How does an antibody grip a mostly helical surface that is crowded with carboxylates yet broken by small hydrophobic patches? This site on a PhoH-like protein poses that problem: acidic groups are costly to strip of water, while nonpolar ones favor being covered.

Target sequence: MTQERIDLANKFVDLILPRLVTQHADAISTNLDGLRLMLNRTDDPRIRADLEASANKLEKFLQVDTQEALHKIMVEGFSKEFTVKELKELIHQEEMNIRVQAVASSMEAAIEKLLQ

Starting antibody Fv: VH: EVQLQESGPSLVKPSQTLSLTCSVTGDSVTSGSWSWIRKFPGNKLEYMGYISFGGRSRYHPSLKSRISITRDTSKNQYYLQLNSVTTEDTATYYCARAQLDYWGQGTSVTVSS VL: DIVLTQSPATLSVTPGDSVSLSCRASQSISSRLHWYQQKSHESPRLLIKYATTLESGIPSRFSGSGSGTDFTLSINSVETEDFGMYFCQQSVGLLLTFGGGTKLEIK

The predicted pose of the binder on its target:
Amino acid sequence: MTQERIDLANKFVDLILPRLVTQHADAISTNLDGLRLMLNRTDDPRIRADLEASANKLEKFLQVDTQEALHKIMVEGFSKEFTVKELKELIHQEEMNIRVQAVASSMEAAIEKLLQ
Amino acid sequence: EVQLQESGPSLVKPSQTLSLTCSVTGDSVTSGSWSWIRKFPGNKLEYMGYISFGGRSRYHPSLKSRISITRDTSKNQYYLQLNSVTTEDTATYYCARAQLDYWGQGTSVTVSS
Amino acid sequence: DIVLTQSPATLSVTPGDSVSLSCRASQSISSRLHWYQQKSHESPRLLIKYATTLESGIPSRFSGSGSGTDFTLSINSVETEDFGMYFCQQSVGLLLTFGGGTKLEIK
Repeated sequence: MTQERIDLANKFVDLILPRLVTQHADAISTNLDGLRLMLNRTDDPRIRADLEASANKLEKFLQVDTQEALHKIMVEGFSKEFTVKELKELIHQEEMNIRVQAVASSMEAAIEKLLQ
Repeated sequence: EVQLQESGPSLVKPSQTLSLTCSVTGDSVTSGSWSWIRKFPGNKLEYMGYISFGGRSRYHPSLKSRISITRDTSKNQYYLQLNSVTTEDTATYYCARAQLDYWGQGTSVTVSS
Repeated sequence: DIVLTQSPATLSVTPGDSVSLSCRASQSISSRLHWYQQKSHESPRLLIKYATTLESGIPSRFSGSGSGTDFTLSINSVETEDFGMYFCQQSVGLLLTFGGGTKLEIK
């Protein structure tokens, strides 16, 4: 595996991982809110212990170490699966997708303002 | 129990490089991610960056051109290097575990002629 | 970057008063907001994680509320040991950010 493939895989993962992490983090935060609400309503020590253990696992997924572990796993996967040429194409496609999404977000904001 | 201790100079001249060491005990620098934070006069905190368990570093964009965070796994230490300092880099510098549950005591650094 | 704005910058109170400190995020951060206390000559200490969860060992007079963009740290009946700086911190991105801080001082 060449250093160029690893460097390109890092660049590609840096482009896609923040979006994926945000989606997972939002879902996990919602589940944590639910677990915390259940903890406020439960006095049974065994149920509380189970809920706290579940909350701790979800909190760990939100930590930097978990996000860095995911980054490493994805870099290894993409650098193994794809050639230099394919990685450059993936990067280009994602850069264009990000630009399309930025325009769509700007248009949504403008439309929202017009409909006020 | 995880303990962190900053060490390094308390006075640095403008344009020089600030070099700080964080010594970690009770945990391995390879088992977590480790950060540098600074507190300016006026009590403003800035997260400067971190080095991950795998040795990858990430930096605050405003510092990217002059910051380096590295480690020495055999000494269980990690390091801050900040190049081309100005008086605006005068601050208390903290090392901390990335989830910010364990902090060093802080080391005061003054940048002055 | 996600900007956290804390208010007020300074809050002068008498022990026994109840107070609220505000933190506002420039965009929604769901519940990924944490509160720290820093007393003179000490390192910051985590008080509340994920907006509302009290860290182990923190007195129950501390509580947190809010979600999205508006967050509040409340201290019910301030004690003399509570004076110092309070910071909010977000954990949405890998590069964390802090609010500007609120100084809680004796009147």

Numbering is sequential along each chain. All structures and binding outcomes here come from computation, not measurement. Each trial is compared with the baseline, the best design so far.

## Trial 1

Problem: What happens if we mutate heavy-chain tyrosine 50 to proline and serine 52 to alanine, both in CDR-H2?

Solution: Predicted affinity falls sharply, and no reliable pose emerges. In the baseline, both residues pack against target Glu68, and Tyr50 also hydrogen-bonds to it and covers target Val64. Proline lacks the ring's reach and hydroxyl, and may distort the backbone.

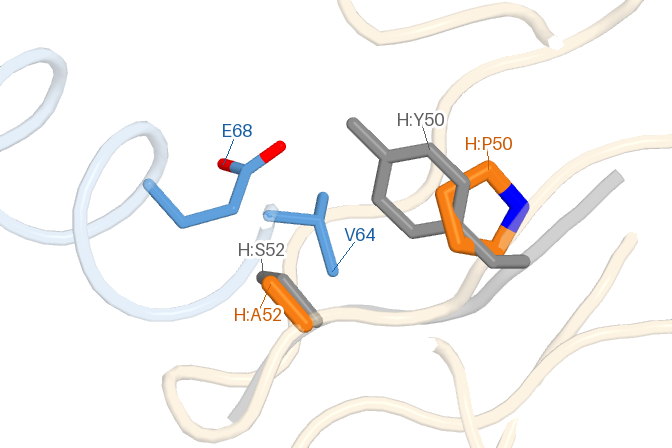
Heavy-chain tyrosine 50 to proline and serine 52 to alanine near target Val64 and Glu68, with old side chains gray, new ones orange and target residues blue. These views use one predicted model apiece and draw its polar contacts as dashes; some don't hold up in repeat predictions, and the text doesn't count them.

## Trial 2

Problem: What about heavy-chain glycine 32 to asparagine, in CDR-H1, with tyrosine 50 to leucine?

Solution: The modelled interaction gets much weaker, with no dependable placement. Gly32 only grazes target Asp65. Leucine is hydrophobic but cannot replace Tyr50's hydrogen bond to target Glu68, a plausible cause, though either mutation could contribute.

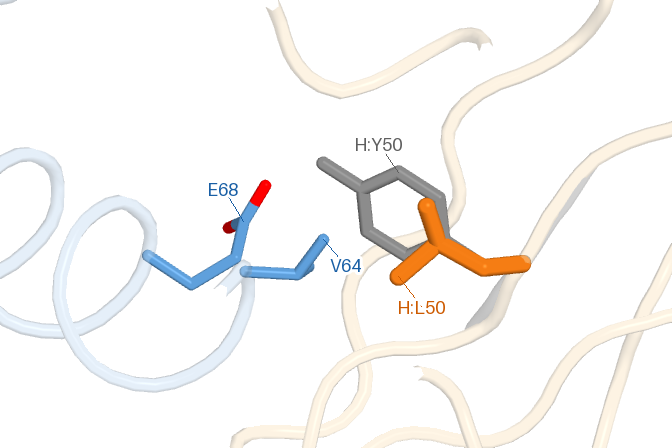
Heavy-chain tyrosine 50 to leucine, overlaid on the baseline pose, near target Val64 and Glu68.

## Trial 3

Problem: How does heavy-chain glycine 32 to valine fare alongside arginine 56 to lysine, in CDR-H2?

Solution: Predicted binding is far weaker, and the pose is uncertain. Arg56 forms salt bridges with target Asp14 and Glu68 and lies against His71. Lysine keeps the charge but may not span both acids as the broad guanidinium does. Branched valine could also strain its loop.

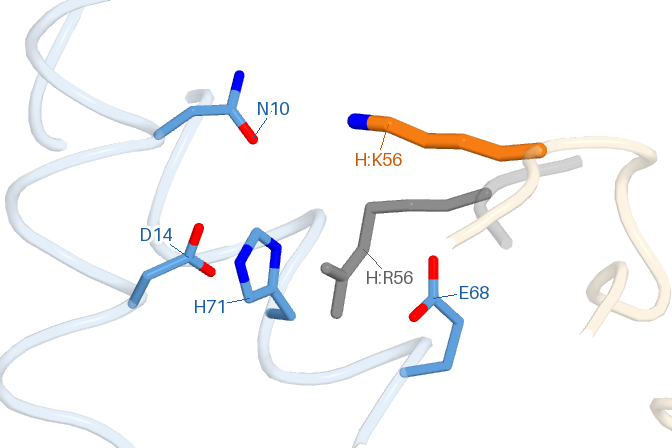
Heavy-chain arginine 56 to lysine among target Asn10, Asp14, Glu68 and His71.

## Trial 4

Problem: What follows from heavy-chain serine 33 to aspartate, in CDR-H1, and serine 52 to isoleucine?

Solution: The variant is predicted to bind far more weakly, without a trustworthy pose. Ser33 hydrogen-bonds to target Asp65 through both backbone and side chain. Aspartate would set acid against acid, while isoleucine may crowd target Glu68.

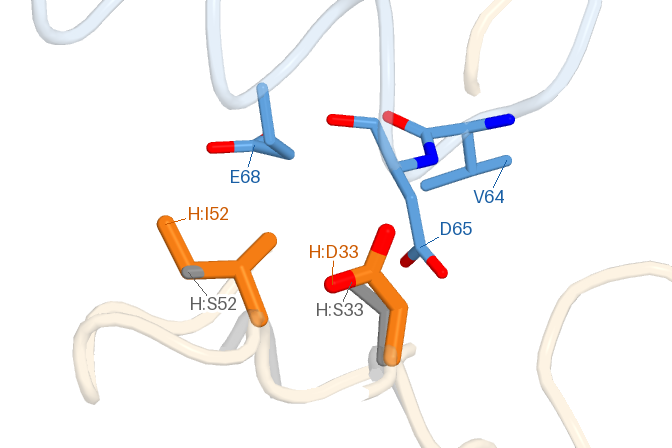
Heavy-chain serine 33 to aspartate and serine 52 to isoleucine, overlaid on the baseline pose, near target Val64, Asp65 and Glu68.

## Trial 5

Problem: Suppose we pair heavy-chain serine 52 to alanine with glutamine 99 to asparagine, in CDR-H3?

Solution: Predicted affinity is essentially unchanged, so the baseline stays. Ala52 packs against target Glu68 as serine does, while the shorter Asn99 loosens the contact with target Gln63. The serine hydroxyl seems dispensable, which points toward proline as the difficulty in trial 1.

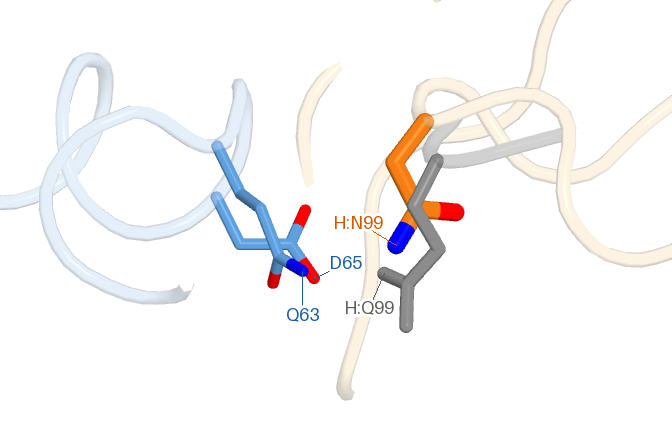
Heavy-chain glutamine 99 to asparagine beside target Gln63 and Asp65.

## Trial 6

Problem: What do heavy-chain serine 31 to leucine, in CDR-H1, and arginine 56 to isoleucine do?

Solution: Predicted affinity falls steeply, leaving no credible pose. Ser31 merely brushes target Asp65, so the likelier loss is Arg56: isoleucine offers no charge to target Asp14 or Glu68.

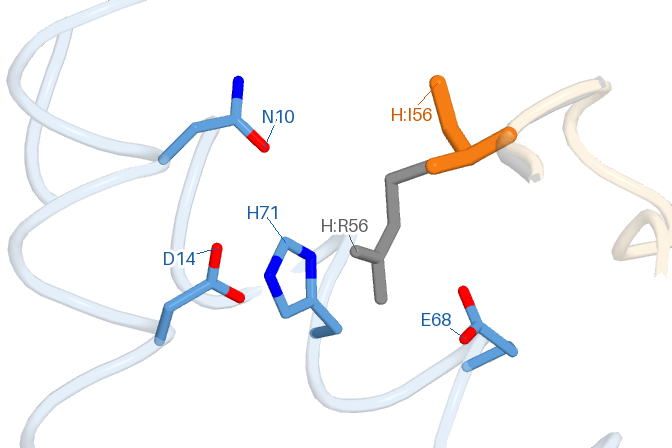
Heavy-chain arginine 56 to isoleucine, overlaid on the baseline pose, near target Asp14, Glu68 and His71.

## Trial 7

Problem: How about heavy-chain serine 31 to threonine with glycine 32 to leucine?

Solution: The modelled interaction holds about level, and neither mutation is kept. Thr31 loses serine's faint contact with target Asp65, while Leu32 settles against that residue. Position 32 apparently has room, but a hydrocarbon offers a carboxylate little.

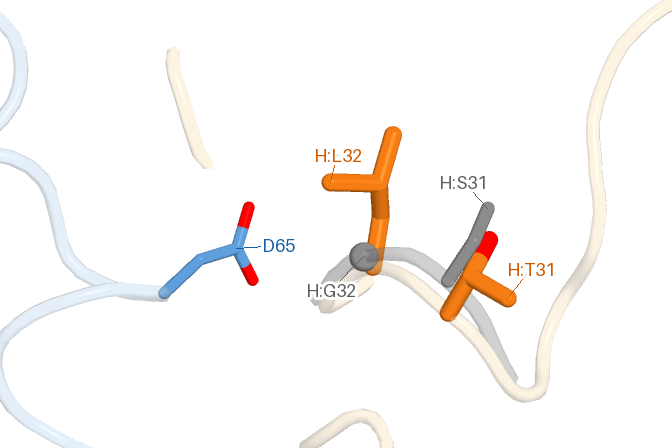
Heavy-chain serine 31 to threonine and glycine 32 to leucine near target Asp65.

## Trial 8

Problem: What comes of heavy-chain glycine 54 to serine, in CDR-H2, and light-chain serine 30 to valine, in CDR-L1?

Solution: Predicted binding is stronger, and both mutations enter the baseline. Val30 packs against target Ser29, which serine only skims. Position 54 has no lasting target contact before or after. Valine's added surface is the visible gain, though an effect of Ser54 on loop shape remains possible.

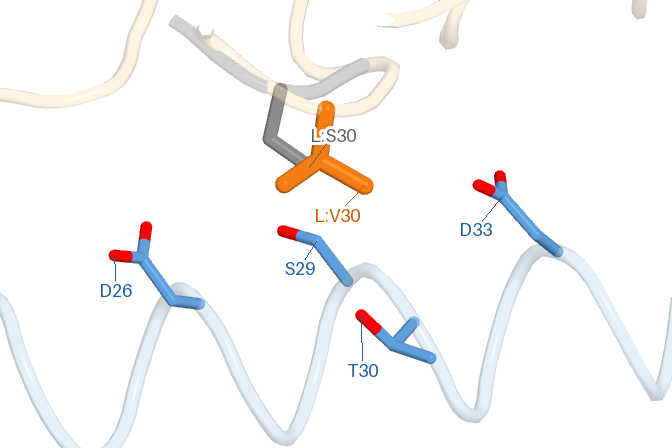
Light-chain serine 30 to valine near target Asp26, Ser29, Thr30 and Asp33.

## Trial 9

Problem: What if we combine heavy-chain arginine 56 to tyrosine with light-chain threonine 53 to aspartate, in CDR-L2?

Solution: The modelled interaction gets far weaker, and docking is unresolved. Thr53 lightly touches target Arg36, so aspartate could in principle pair with it. Tyrosine, however, cannot supply Arg56's salt bridges to target Asp14 and Glu68, probably the greater effect.

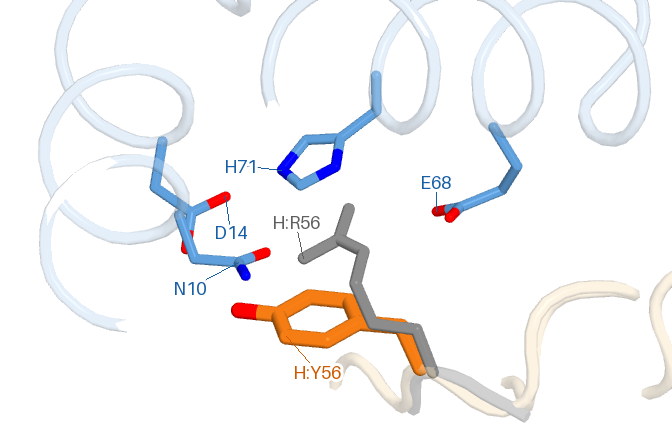
Heavy-chain arginine 56 to tyrosine, overlaid on the baseline pose, near target Asp14, Glu68 and His71.

## Trial 10

Problem: How do heavy-chain alanine 98 to leucine, in CDR-H3, and light-chain tyrosine 50 to glutamate, in CDR-L2, fare?

Solution: Predicted affinity falls a long way, with no convincing pose. Ala98 already rests against target Val64, so leucine may not fit. Light-chain Tyr50 covers target Leu32, Glu59 and Leu62, where glutamate would meet hydrocarbon and like charge. Either could explain the loss.

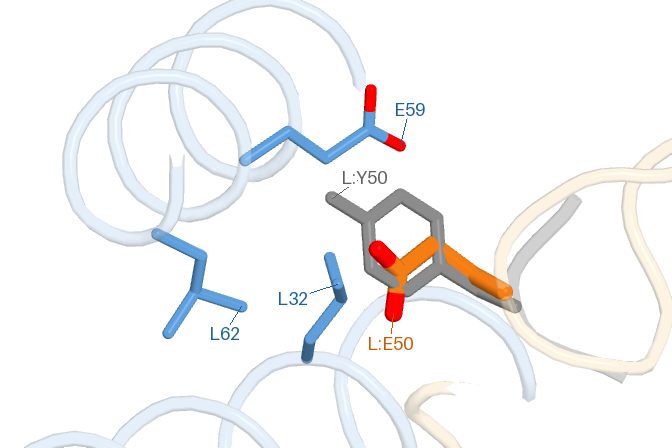
Light-chain tyrosine 50 to glutamate, overlaid on the baseline pose, near target Leu32, Glu59 and Leu62.

## Trial 11

Problem: What results from heavy-chain glycine 32 to arginine and glutamine 99 to aspartate?

Solution: Predicted affinity rises, and both mutations are carried forward. Arg32 turns a marginal contact with target Asp65 into a salt bridge. Where Gln99 now only grazes target Gln63 and Asp65, Asp99 packs against Gln63 and Val64 and hydrogen-bonds to the Val64 backbone. An acid can apparently suit this acidic site when it finds a backbone donor, though the mutations' shares cannot be separated.

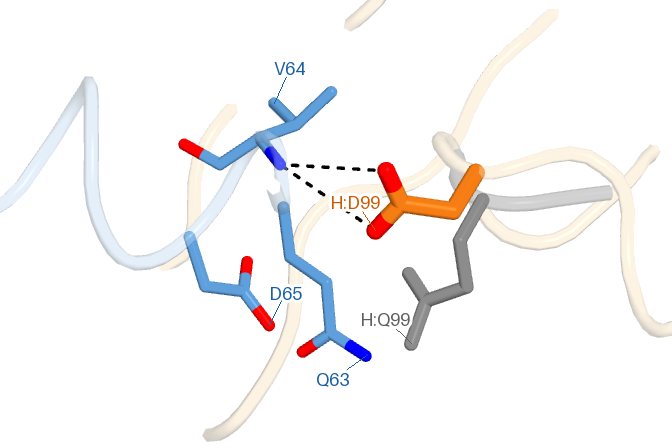
Heavy-chain glutamine 99 to aspartate beside target Gln63, Val64 and Asp65.

## Trial 12

Problem: What about heavy-chain tyrosine 50 to glutamine together with light-chain tyrosine 50 to histidine?

Solution: This variant is predicted to bind more weakly. Gln50 keeps the hydrogen bond to target Glu68 but uncovers Val64, and His50 retains target Leu62 but loses Leu32 and Glu59. Heavy-chain Arg56 also trades target Glu68 and His71 for Asn10. Despite new light-chain contacts elsewhere, the smaller side chains seem to seat the antibody less well.

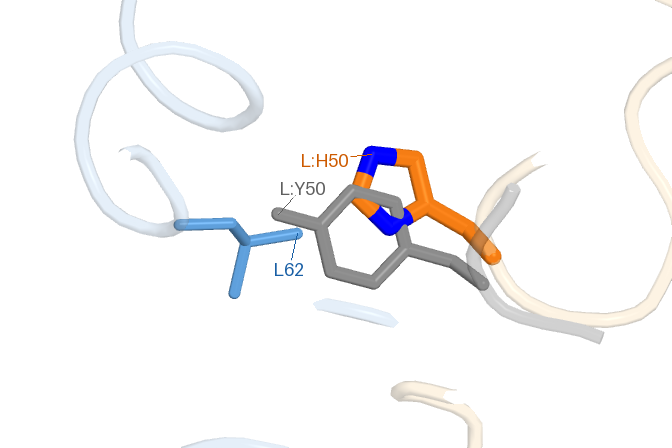
Light-chain tyrosine 50 to histidine beside target Leu62, with the baseline antibody overlaid on the new pose.

## Trial 13

Problem: Suppose we mutate heavy-chain tyrosine 50 to lysine and phenylalanine 53 to tyrosine, in CDR-H2?

Solution: Predicted binding is much weaker. Lys50 still contacts target Val64 and forms a salt bridge with Glu68. Tyr53 gains a hydrogen bond to the target Ala69 backbone but leaves Asp65. Meanwhile, heavy-chain Arg56 loses target Glu68 and His71, and light-chain Val30 loses target Ser29. Attractive new bonds may come at the expense of the wider fit.

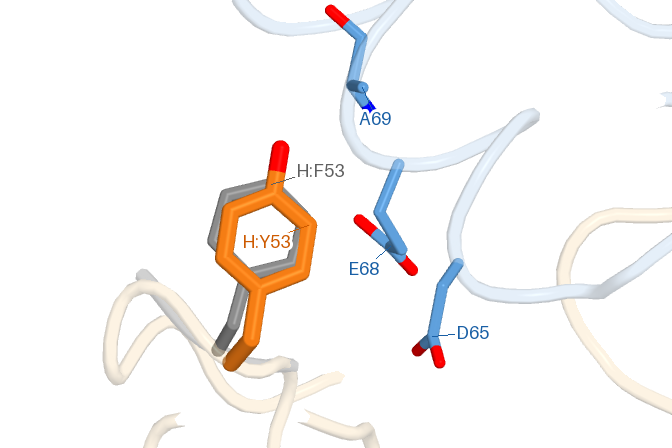
Heavy-chain phenylalanine 53 to tyrosine near target Asp65, Glu68 and Ala69.

## Trial 14

Problem: What is the effect of heavy-chain arginine 32 to lysine and phenylalanine 53 to serine?

Solution: The modelled interaction gets weaker. Lys32 touches target Asp65 without arginine's salt bridge, and Ser53 gives up the ring's packing across target Asp65, Glu68 and Ala69. Both losses plausibly matter.

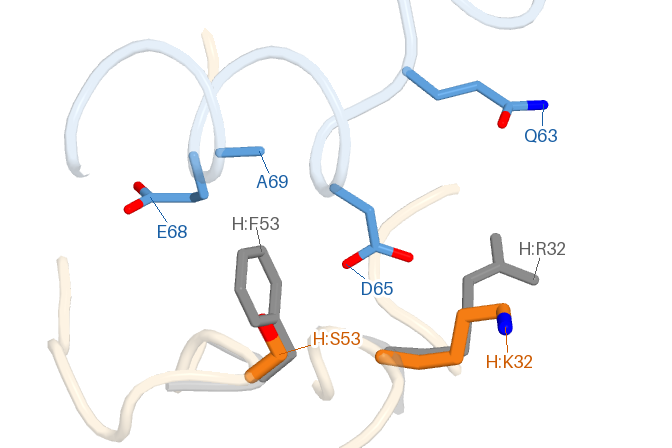
Heavy-chain arginine 32 to lysine and phenylalanine 53 to serine near target Gln63, Asp65, Glu68 and Ala69.

## Trial 15

Problem: How does heavy-chain serine 52 to alanine fare with light-chain leucine 96 to phenylalanine, in CDR-L3?

Solution: The design is predicted to bind more tightly and becomes the baseline. Ala52 preserves the packing against target Glu68. Phe96 just reaches target Val64, which leucine does not steadily touch. Such small contact changes explain little; the ring might help indirectly by bracing neighboring loops.

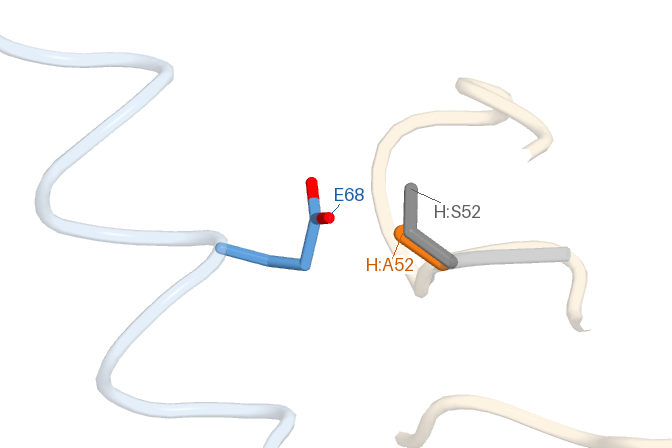
Heavy-chain serine 52 to alanine beside target Glu68.

## Trial 16

Problem: What follows from heavy-chain arginine 56 to phenylalanine and light-chain leucine 94 to arginine, in CDR-L3?

Solution: Predicted affinity falls. Phe56 merely brushes target Asn10, giving up arginine's bonds to Asp14, Glu68 and His71. Arg94 forms a salt bridge with target Glu68 but abandons leucine's packing on Val64 and Gln67. Heavy-chain Arg58 picks up target Asp14 and Glu68, perhaps cushioning the loss.

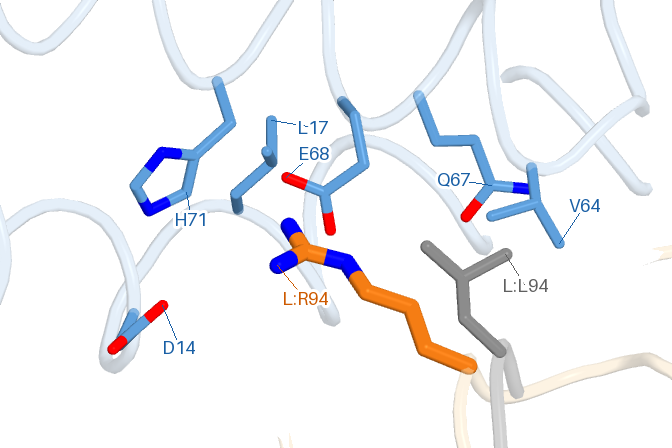
Light-chain leucine 94 to arginine near target Val64, Gln67 and Glu68.

## What this target asks of a binder

The best design comes from trial 15. It carries heavy-chain Arg32, Ala52, Ser54 and Asp99 with light-chain Val30 and Phe96. Its predicted binding is far stronger than the starting antibody's, though the modelled interface is only moderately certain.

Final design: VH: EVQLQESGPSLVKPSQTLSLTCSVTGDSVTSRSWSWIRKFPGNKLEYMGYIAFSGRSRYHPSLKSRISITRDTSKNQYYLQLNSVTTEDTATYYCARADLDYWGQGTSVTVSS VL: DIVLTQSPATLSVTPGDSVSLSCRASQSIVSRLHWYQQKSHESPRLLIKYATTLESGIPSRFSGSGSGTDFTLSINSVETEDFGMYFCQQSVGLLFTFGGGTKLEIK

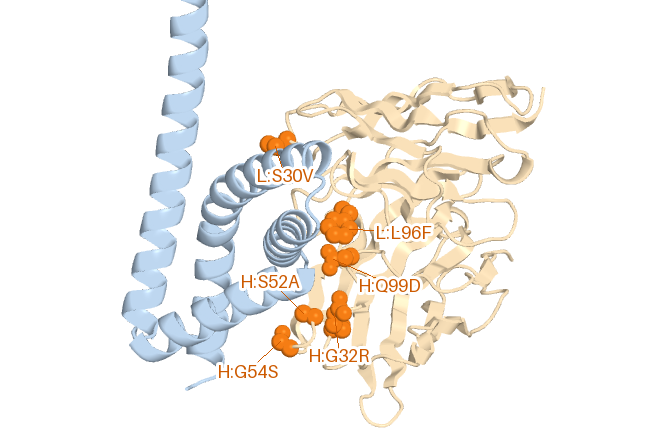
The final complex, with the target pale blue, the antibody pale orange and side chains that differ from the start as orange spheres.

The predictions favor arginine facing the target's acids: heavy-chain Arg56 at Asp14 and Glu68, and heavy-chain Arg32 at Asp65, supported by Ser33. Heavy-chain Asp99 suits the target Val64 backbone. Light-chain Arg32 and Lys49, both untested, pair with target Asp26 and Glu59.

They also favor broad packing: heavy-chain Tyr50 over target Val64 and Glu68, heavy-chain Phe53 along Asp65 to Ala69, and light-chain Tyr50 over target Leu32 and Leu62. Light-chain Val30 and Leu94 add nonpolar cover, while heavy-chain positions 52 and 98 seem best kept small.

With the caution that every mutation comes paired, the predictions argue against replacing heavy-chain Arg56, even with lysine, giving up those aromatic rings, aiming acids at target Asp65 or Glu59, or buying a new salt bridge at the cost of established contacts.